Editing a minibinder against dTDP-4-dehydrorhamnose 3,5-epimerase

The binder covers a patch of strands and adjoining loops on dTDP-4-dehydrorhamnose 3,5-epimerase, where nonpolar side chains lie among polar and charged groups.

Target sequence: MLEDVYLTSLKIIENPKGNILHGLKNTEEVFSQFGEAYFSKIKKGEIKGWKKHSKMKLNIIVPLGAIKFYLIDHKKGSSTYNMNMKVELSLLNYSRLTVPPGCWIAFEGMEEDNMLLNIASITHDPSEAETRDFSYFSI

The 66-residue starting binder: MDENELRILKEIKDLKQKIENGEAFLRYAQIDLARKRAEGASPADIAETEEKIRELQAGLKETRAQ

Backbone model:
Amino acid sequence: MLEDVYLTSLKIIENPKGNILHGLKNTEEVFSQFGEAYFSKIKKGEIKGWKKHSKMKLNIIVPLGAIKFYLIDHKKGSSTYNMNMKVELSLLNYSRLTVPPGCWIAFEGMEEDNMLLNIASITHDPSEAETRDFSYFSI
Amino acid sequence: MDENELRILKEIKDLKQKIENGEAFLRYAQIDLARKRAEGASPADIAETEEKIRELQAGLKETRAQ
């Protein structure tokens, strides 16, 4: 388990006309501020990453398909520095993954059609993000 | 409240949050294991998830002892 990485169970409200999938409330402890929200799709077997933010906090939900996330803790002074973890998000055990600044993140599409939602604490800013090819780290 | 009391209260809050988050990951891993078994996942995938559960349980036991 990586320091300051959280997994939060989310409600699905059953309705015969279509279910309601909860996301994020600004009253939650993991919420710091709102910058932007975006969806990212990924095909089965494809991998995006690595990316590390120095300022952006990520709150990630997978409302379609399944996506496997790879994390490496590179937060300065972290008790779990250089440790890694993997977690798969989907509607099965519907949950939100919170990733603090300073962690490397990559993700892999597990089904034929996959989509994540990122509710980010800041707007896009290339000056605070680093990218590396997935092969850069052995995990 | 004095400085020692404030320090103790922060430590309790931090430990409580650690326990709650560890329990959330453990619940996730247990459900994931049940799904993999029902779907006939490979022995390697099942073993990886079983090891994760053991690690989470050990970490929770250690944290709760503090």
């Amino acid at each position: 388990m990586l320091e300051d990485v959280y997994l939060t169970s989310l409600k699905i409200i059953e309705n015969p006309k279509g279910n309601i999938l909860h996301g994020l409330k600004n009253t939650e402890e993991v919420f710091s501020q709102f910058g932007e929200a975006y969806f990212s799709k990924i095909k089965k077997g494809e991998i995006k990453g690595w990316k590390k933010h120095s300022k952006m906090k990520l709150n990630i939900i997978v409302p379609l398909g399944a996506i496997k996330f790879y994390l490496i803790d590179h937060k300065k002074g972290s008790s779990t520095y250089n440790m890694n973890m993997k977690v798969e998000l989907s509607l099965l055990n519907y949950s939100r993954l919170t990733v603090p600044p300073g962690c490397w993140i990559a993700f892999e599409g597990m089904e034929e059609d996959n989509m994540l939602l990122n509710i980010a604490s800041i707007t896009h800013d290339p000056s605070e993000a680093e990218t590396r090819d997935f092969s850069y780290f052995s995990i | 409240m004095d400085e020692n009391e404030l320090r103790i209260l922060k430590e309790i809050k931090d430990l409580k949050q650690k326990i709650e988050n560890g329990e959330a990951f453990l619940r996730y891993a247990q459900i994931d294991l049940a799904r993999k078994r029902a779907e006939g996942a490979s022995p390697a995938d099942i073993a990886e998830t079983e090891e994760k559960i053991r690690e989470l349980q050990a970490g929770l036991k250690e944290t709760r002892a503090q």

All structures and outcomes here are a model's predictions, unverified by experiment. Each candidate is made from and compared with the template, the best design so far.

1. Q: Alanine goes in place of Lys18, which has no steady target contact, and leucine in place of Asn21, which touches target Tyr6 and hydrogen-bonds to the Val5 and Leu7 backbone. What affinity change is expected from these first-helix edits? A: A large decrease. No reliable binding position emerges. Leucine's side chain cannot hydrogen-bond, which may matter, though neither edit is tested alone.

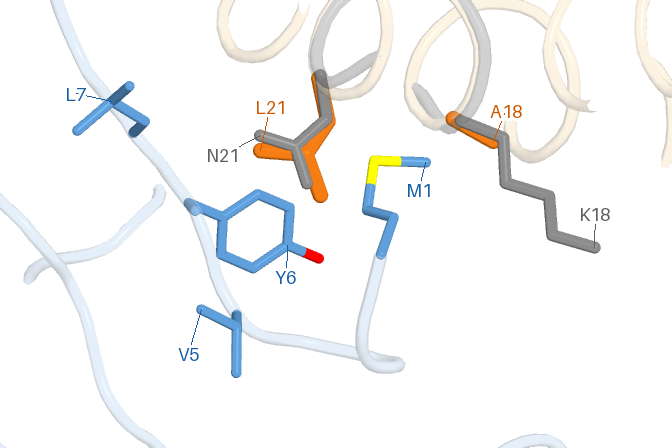
Leucine at 21 and alanine at 18 on the template's pose near target Val5, Tyr6 and Leu7, with old side chains gray, new ones orange and target residues blue. The close-ups each come from a single predicted structure, whose polar contacts are dashed; the text follows the consensus of the predictions, so the two can differ.

2. Q: The first helix's Phe25 lies against target Met1, Val5, Tyr6, Leu7 and Met85. Is threonine in its place likely to make the binder stickier? A: No, likely far less sticky. The binder's placement becomes uncertain. Threonine is probably too small and polar for this greasy patch.

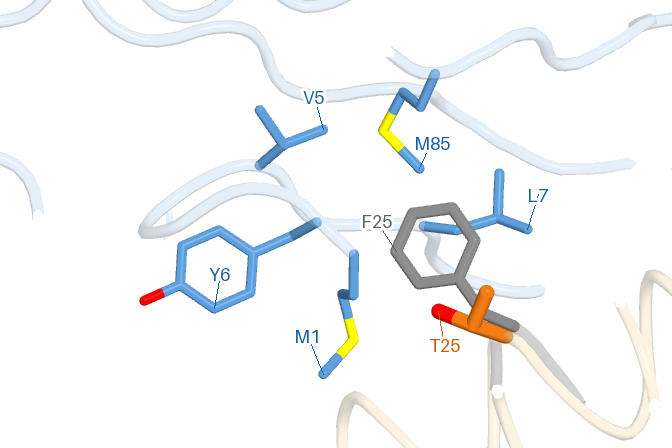
Threonine at 25 on the template's pose, near target Tyr6, Leu7 and Met85.

3. Q: Ile31, on the first helix, touches target Asn93. Is alanine in its place, with leucine in place of Lys18, likely to hurt the interaction? A: Yes, it likely hurts badly. No dependable complex appears. Lost packing may contribute, but the edits cannot be separated.

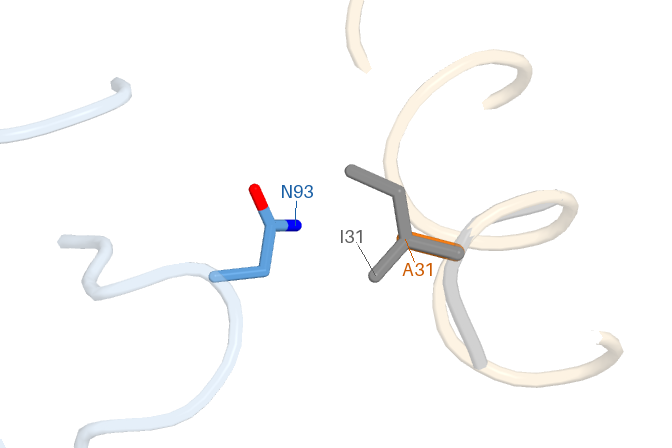
Alanine at 31 on the template's pose, near target Asn93.

4. Q: This candidate has glycine in place of backbone-bonding Asn21, valine in place of Phe25 on the greasy patch, and leucine in place of Ile31 beside target Asn93. True or false: this would cost binding. A: True, a large loss is predicted. The model cannot settle the binder's position, perhaps because several contacts are disturbed together.

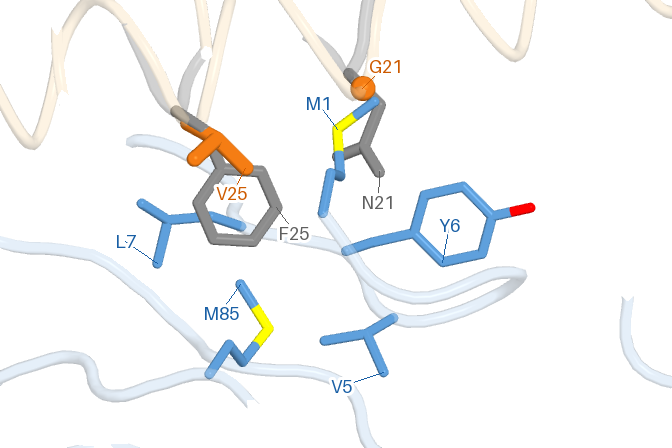
Valine at 25 and glycine at 21 on the template's pose, near target Tyr6, Leu7 and Met85.

5. Q: True or false: glycine in place of Asn21, which bonds to the target's backbone, would by itself boost affinity. A: False; predicted affinity falls sharply. Placement is again unreliable. Glycine probably sacrifices the hydrogen bonds and may loosen the helix.

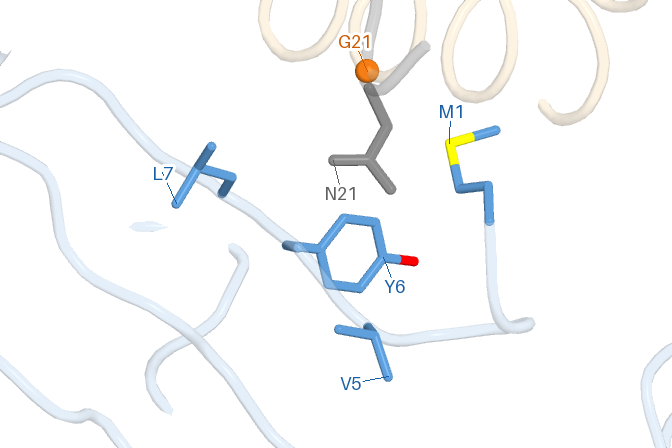
Glycine at 21 on the template's pose, near target Val5, Tyr6 and Leu7.

6. Q: The first helix's Tyr28 rests on target Leu7, Val87 and Glu88, bonding to the Glu88 backbone. The second helix's Lys52 and Thr63 make no steady contact. Is phenylalanine in place of Tyr28, with glutamate in place of the other two, better, worse or the same for binding? A: Predicted to be worse. No trustworthy pose results. The missing hydroxyl or the added negative charge could be responsible.

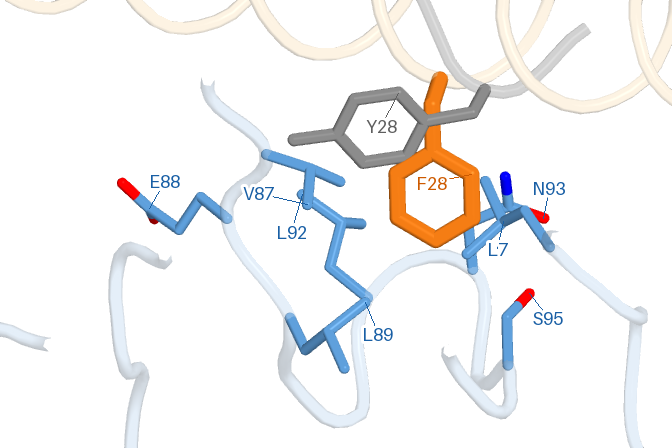
Phenylalanine at 28, near target Leu7, Val87 and Glu88.

7. Q: What affinity change is expected with serine in place of both Asn21 and Tyr28, each bonded to the target's backbone? A: A large increase, and this becomes the template. Ser21 keeps target Tyr6 and the Leu7 backbone bond, while Ser28 touches and hydrogen-bonds to target Asn93. Binder Phe25 trades target Val5 for Val87, and binder Asp32 nears target Glu88, a like charge. Smaller polar side chains may let the helix seat better.

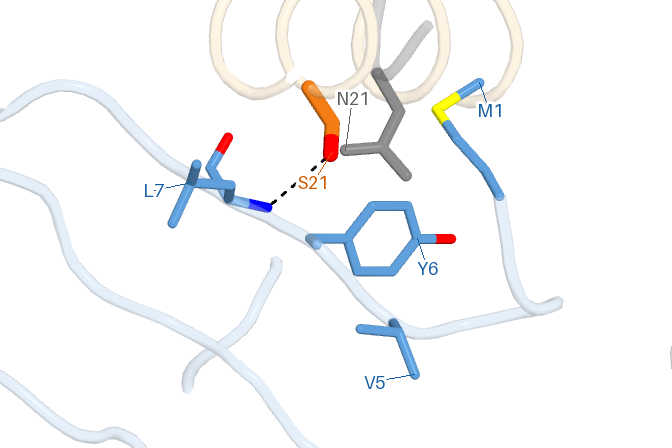
Serine at 21, near target Val5, Tyr6 and Leu7.

8. Q: The first helix's Ala24 sits against target Leu7. Is threonine in its place likely to make the binder stickier? A: No, likely far less sticky. The binder adopts a different pose, with Thr24 touching target Val87 and bonding to the Lys86 backbone. The earlier arrangement probably lacks room for a branched side chain.

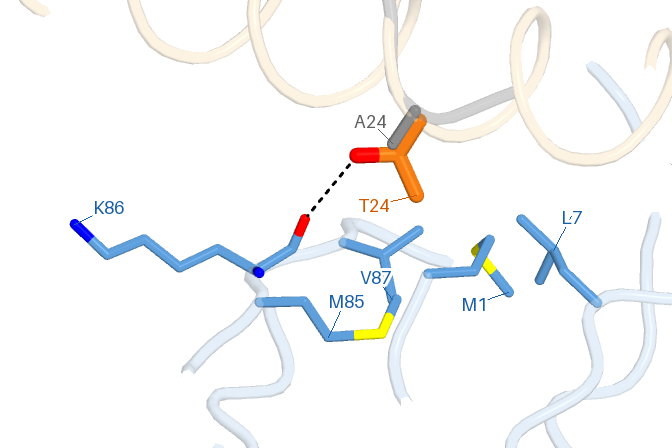
Threonine at 24 near target Leu7, Lys86 and Val87, with the template overlaid on the new pose.

9. Q: The first helix's Gln17 touches target Tyr6, and the second helix's Glu48 forms a salt bridge with target Lys86. Is asparagine in place of Gln17, with isoleucine in place of Glu48, likely to hurt? A: Yes, it likely does. Asn17 leaves Tyr6 to hydrogen-bond with target Glu29, and Ile48 has no steady partner. Binder Asp14 and Lys36 approach target Glu29 and Lys68, respectively. Repulsion and the lost bridge may both contribute.

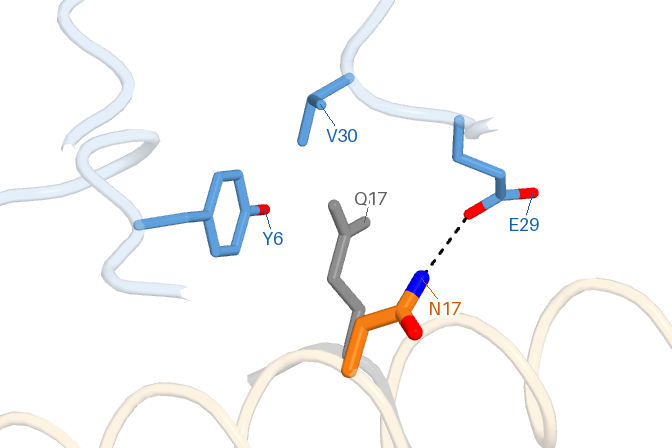
Asparagine at 17, near target Tyr6, Glu29 and Val30.

10. Q: Arginine goes in place of the first helix's Lys13, salt-bridged to target Glu29; methionine in place of Gln17, on target Tyr6; and glutamate in place of Lys52, now bonded to the target's Lys86 backbone. True or false: this would cost binding. A: False; it gains predicted binding and becomes the template. Arg13 keeps the bridge, Met17 spans target Tyr6, Glu29 and Val30, and Glu52 only grazes Lys86. Binder Phe25 also reaches target Leu97. Broader nonpolar contact may explain the gain, though no edit is isolated.

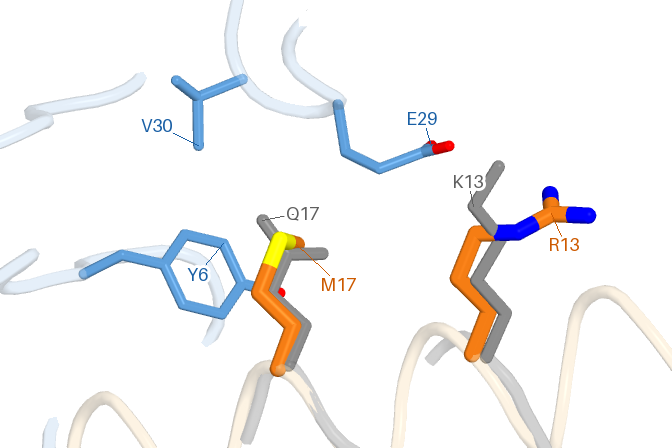
Methionine at 17 and arginine at 13, near target Tyr6, Glu29 and Val30.

11. Q: Lysine goes in place of Arg13, paired with target Glu29; asparagine in place of Ser21, at target Tyr6 and Leu7; and tyrosine in place of Ser28, bonded to target Asn93 and the Glu88 backbone. True or false: this would boost affinity. A: False; computed affinity drops steeply. Lys13 keeps the bridge, and Asn21 and Tyr28 recover their starting contacts, but binder Phe25 gives up target Val87 and Leu97 for Val5. This suggests that the serines help by positioning Phe25.

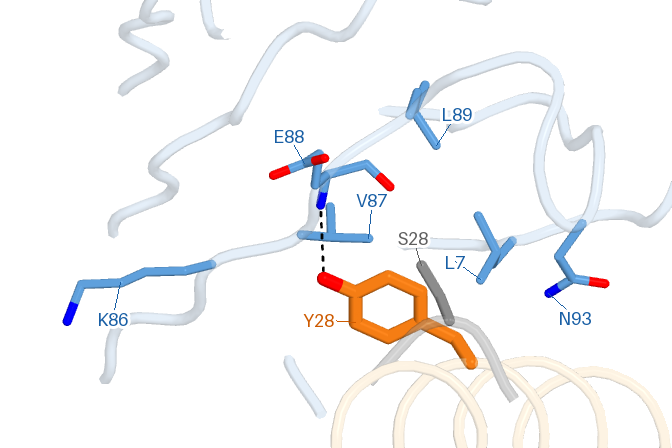
Tyrosine at 28, near target Leu7, Val87 and Glu88.

12. Q: Alanine goes in place of Arg13, paired with target Glu29, and phenylalanine in place of both Ser21, bonded to target Leu7, and Glu52, grazing target Lys86. Is binding better, worse or the same? A: Predicted to be much worse. No convincing pose is found. Crowding at 21 and the lost salt bridge are plausible causes.

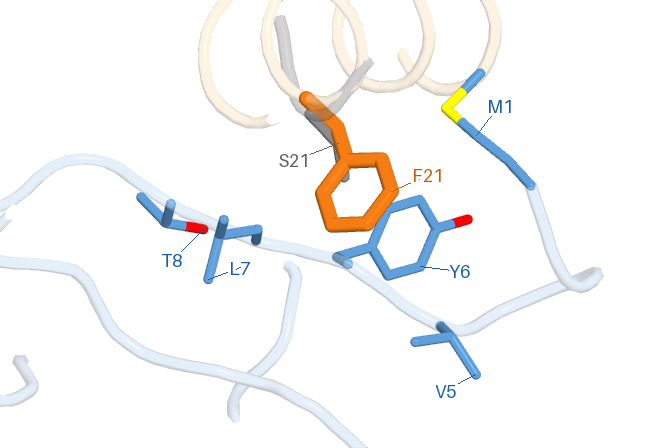
Phenylalanine at 21 on the template's pose, near target Val5, Tyr6 and Leu7.

13. Q: The first helix's Asp32 lies near target Glu88. What affinity change is expected with asparagine in its place? A: An increase, making this the template. Asn32 hydrogen-bonds to the Glu88 backbone, and binder Glu48 gains a salt bridge with target Lys68. The neutral amide probably relieves repulsion between two acids while supplying a hydrogen-bond donor.

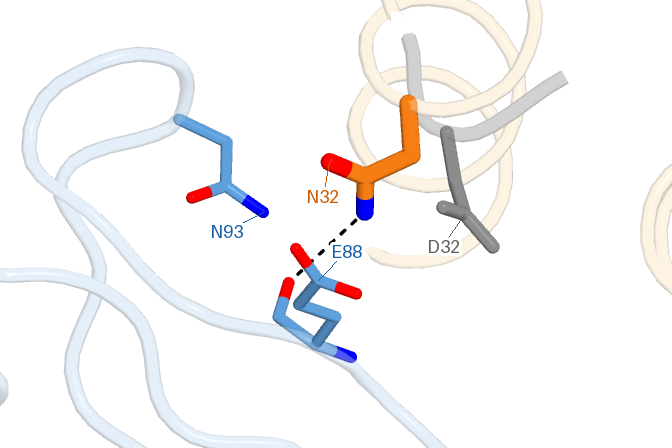
Asparagine at 32, near target Glu88 and Asn93.

14. Q: Asparagine goes in place of Met17, on target Tyr6 and Glu29; histidine in place of Ser28, bonded to target Asn93; and glutamine in place of Ile31, on target Leu92 and Asn93. Is the binder likely stickier? A: No, likely far less sticky. Asn17 bonds to target Glu29, His28 to target Glu88, Asn93 and Ser95, and Gln31 to target Asn93. However, position 17 loses Tyr6 and binder Asn32 loses its backbone bond. The new polar contacts may not repay those losses and the cost of shedding water.

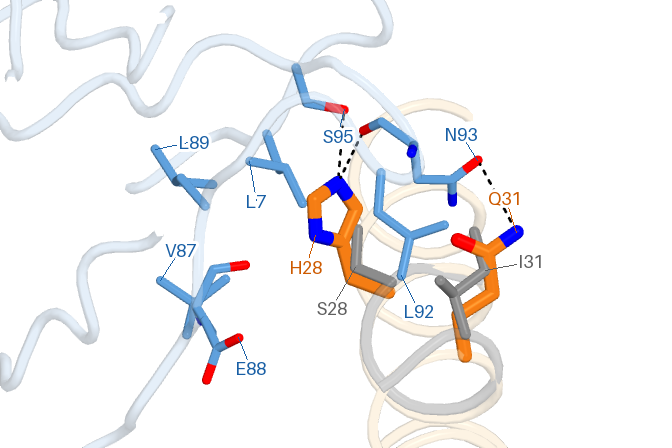
Histidine at 28 and glutamine at 31, near target Glu88, Leu92, Asn93 and Ser95.

15. Q: Binder Phe25 now contacts target Tyr6, Leu7, Met85, Val87 and Leu97. Is leucine in its place likely to hurt? A: Yes, it likely hurts greatly. Leu25 gains target Met1 but loses Tyr6 and Leu97, and binder Glu48 loses its bridges to target Lys68 and Lys86. Greasiness alone seems insufficient without the ring's reach.

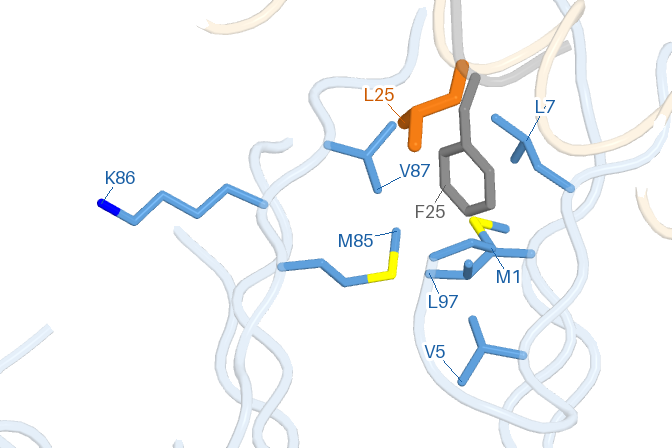
Leucine at 25, near target Leu7, Met85, Val87 and Leu97.

16. Q: Phenylalanine goes in place of Met17, on target Tyr6 and Glu29, and leucine in place of Phe25, on the greasy patch. True or false: this would cost binding. A: True, much predicted binding is lost. Phe17 keeps methionine's partners, while Leu25 again misses target Tyr6 and Leu97. Leucine could account for the loss, leaving the effect of Phe17 unclear.

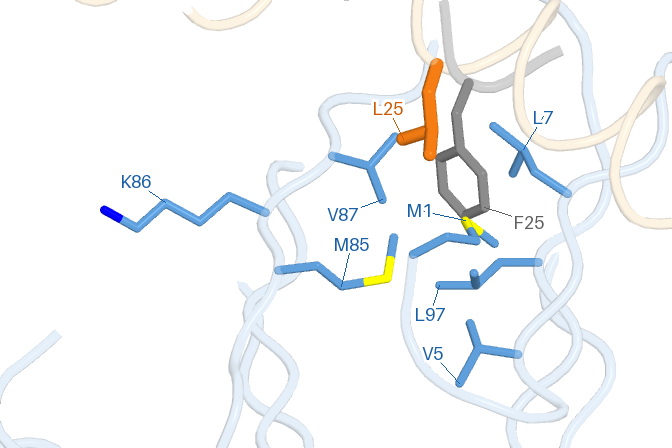
Leucine at 25, near target Met1, Leu7, Met85 and Leu97.

The best design is candidate 13, predicted to bind far better than the start. It carries Arg13, Met17, Ser21, Ser28, Asn32 and Glu52.

Final sequence: MDENELRILKEIRDLKMKIESGEAFLRSAQINLARKRAEGASPADIAETEEEIRELQAGLKETRAQ

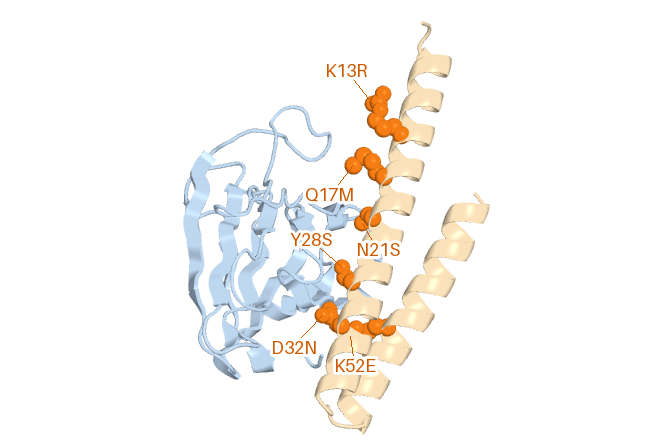
The final complex, with the target pale blue, the binder pale orange and side chains that differ from the start as orange spheres.

The predictions favor an interface carried by the binder's first helix, with aromatic Phe25 against target Tyr6, Leu7, Met85, Val87 and Leu97, and a small Ala24 beside it. They prefer small hydrogen-bonding residues at 21 and 28, tested as a pair, facing the target's Leu7 backbone and Asn93, and a neutral amide at 32 beside target Glu88.

With less direct evidence, they favor nonpolar side chains at 17, on target Tyr6, and at 31, on target Leu92 and Asn93. Around this core, binder Arg13 meets target Glu29, binder Arg27 bonds to target Ser9, binder Arg35 pairs with target Glu88, and binder Glu48 pairs with target Lys68 and Lys86. The predictions argue against shrinking Phe25, branching at 24, glycine or bulky nonpolar residues at 21, and an acid at 32.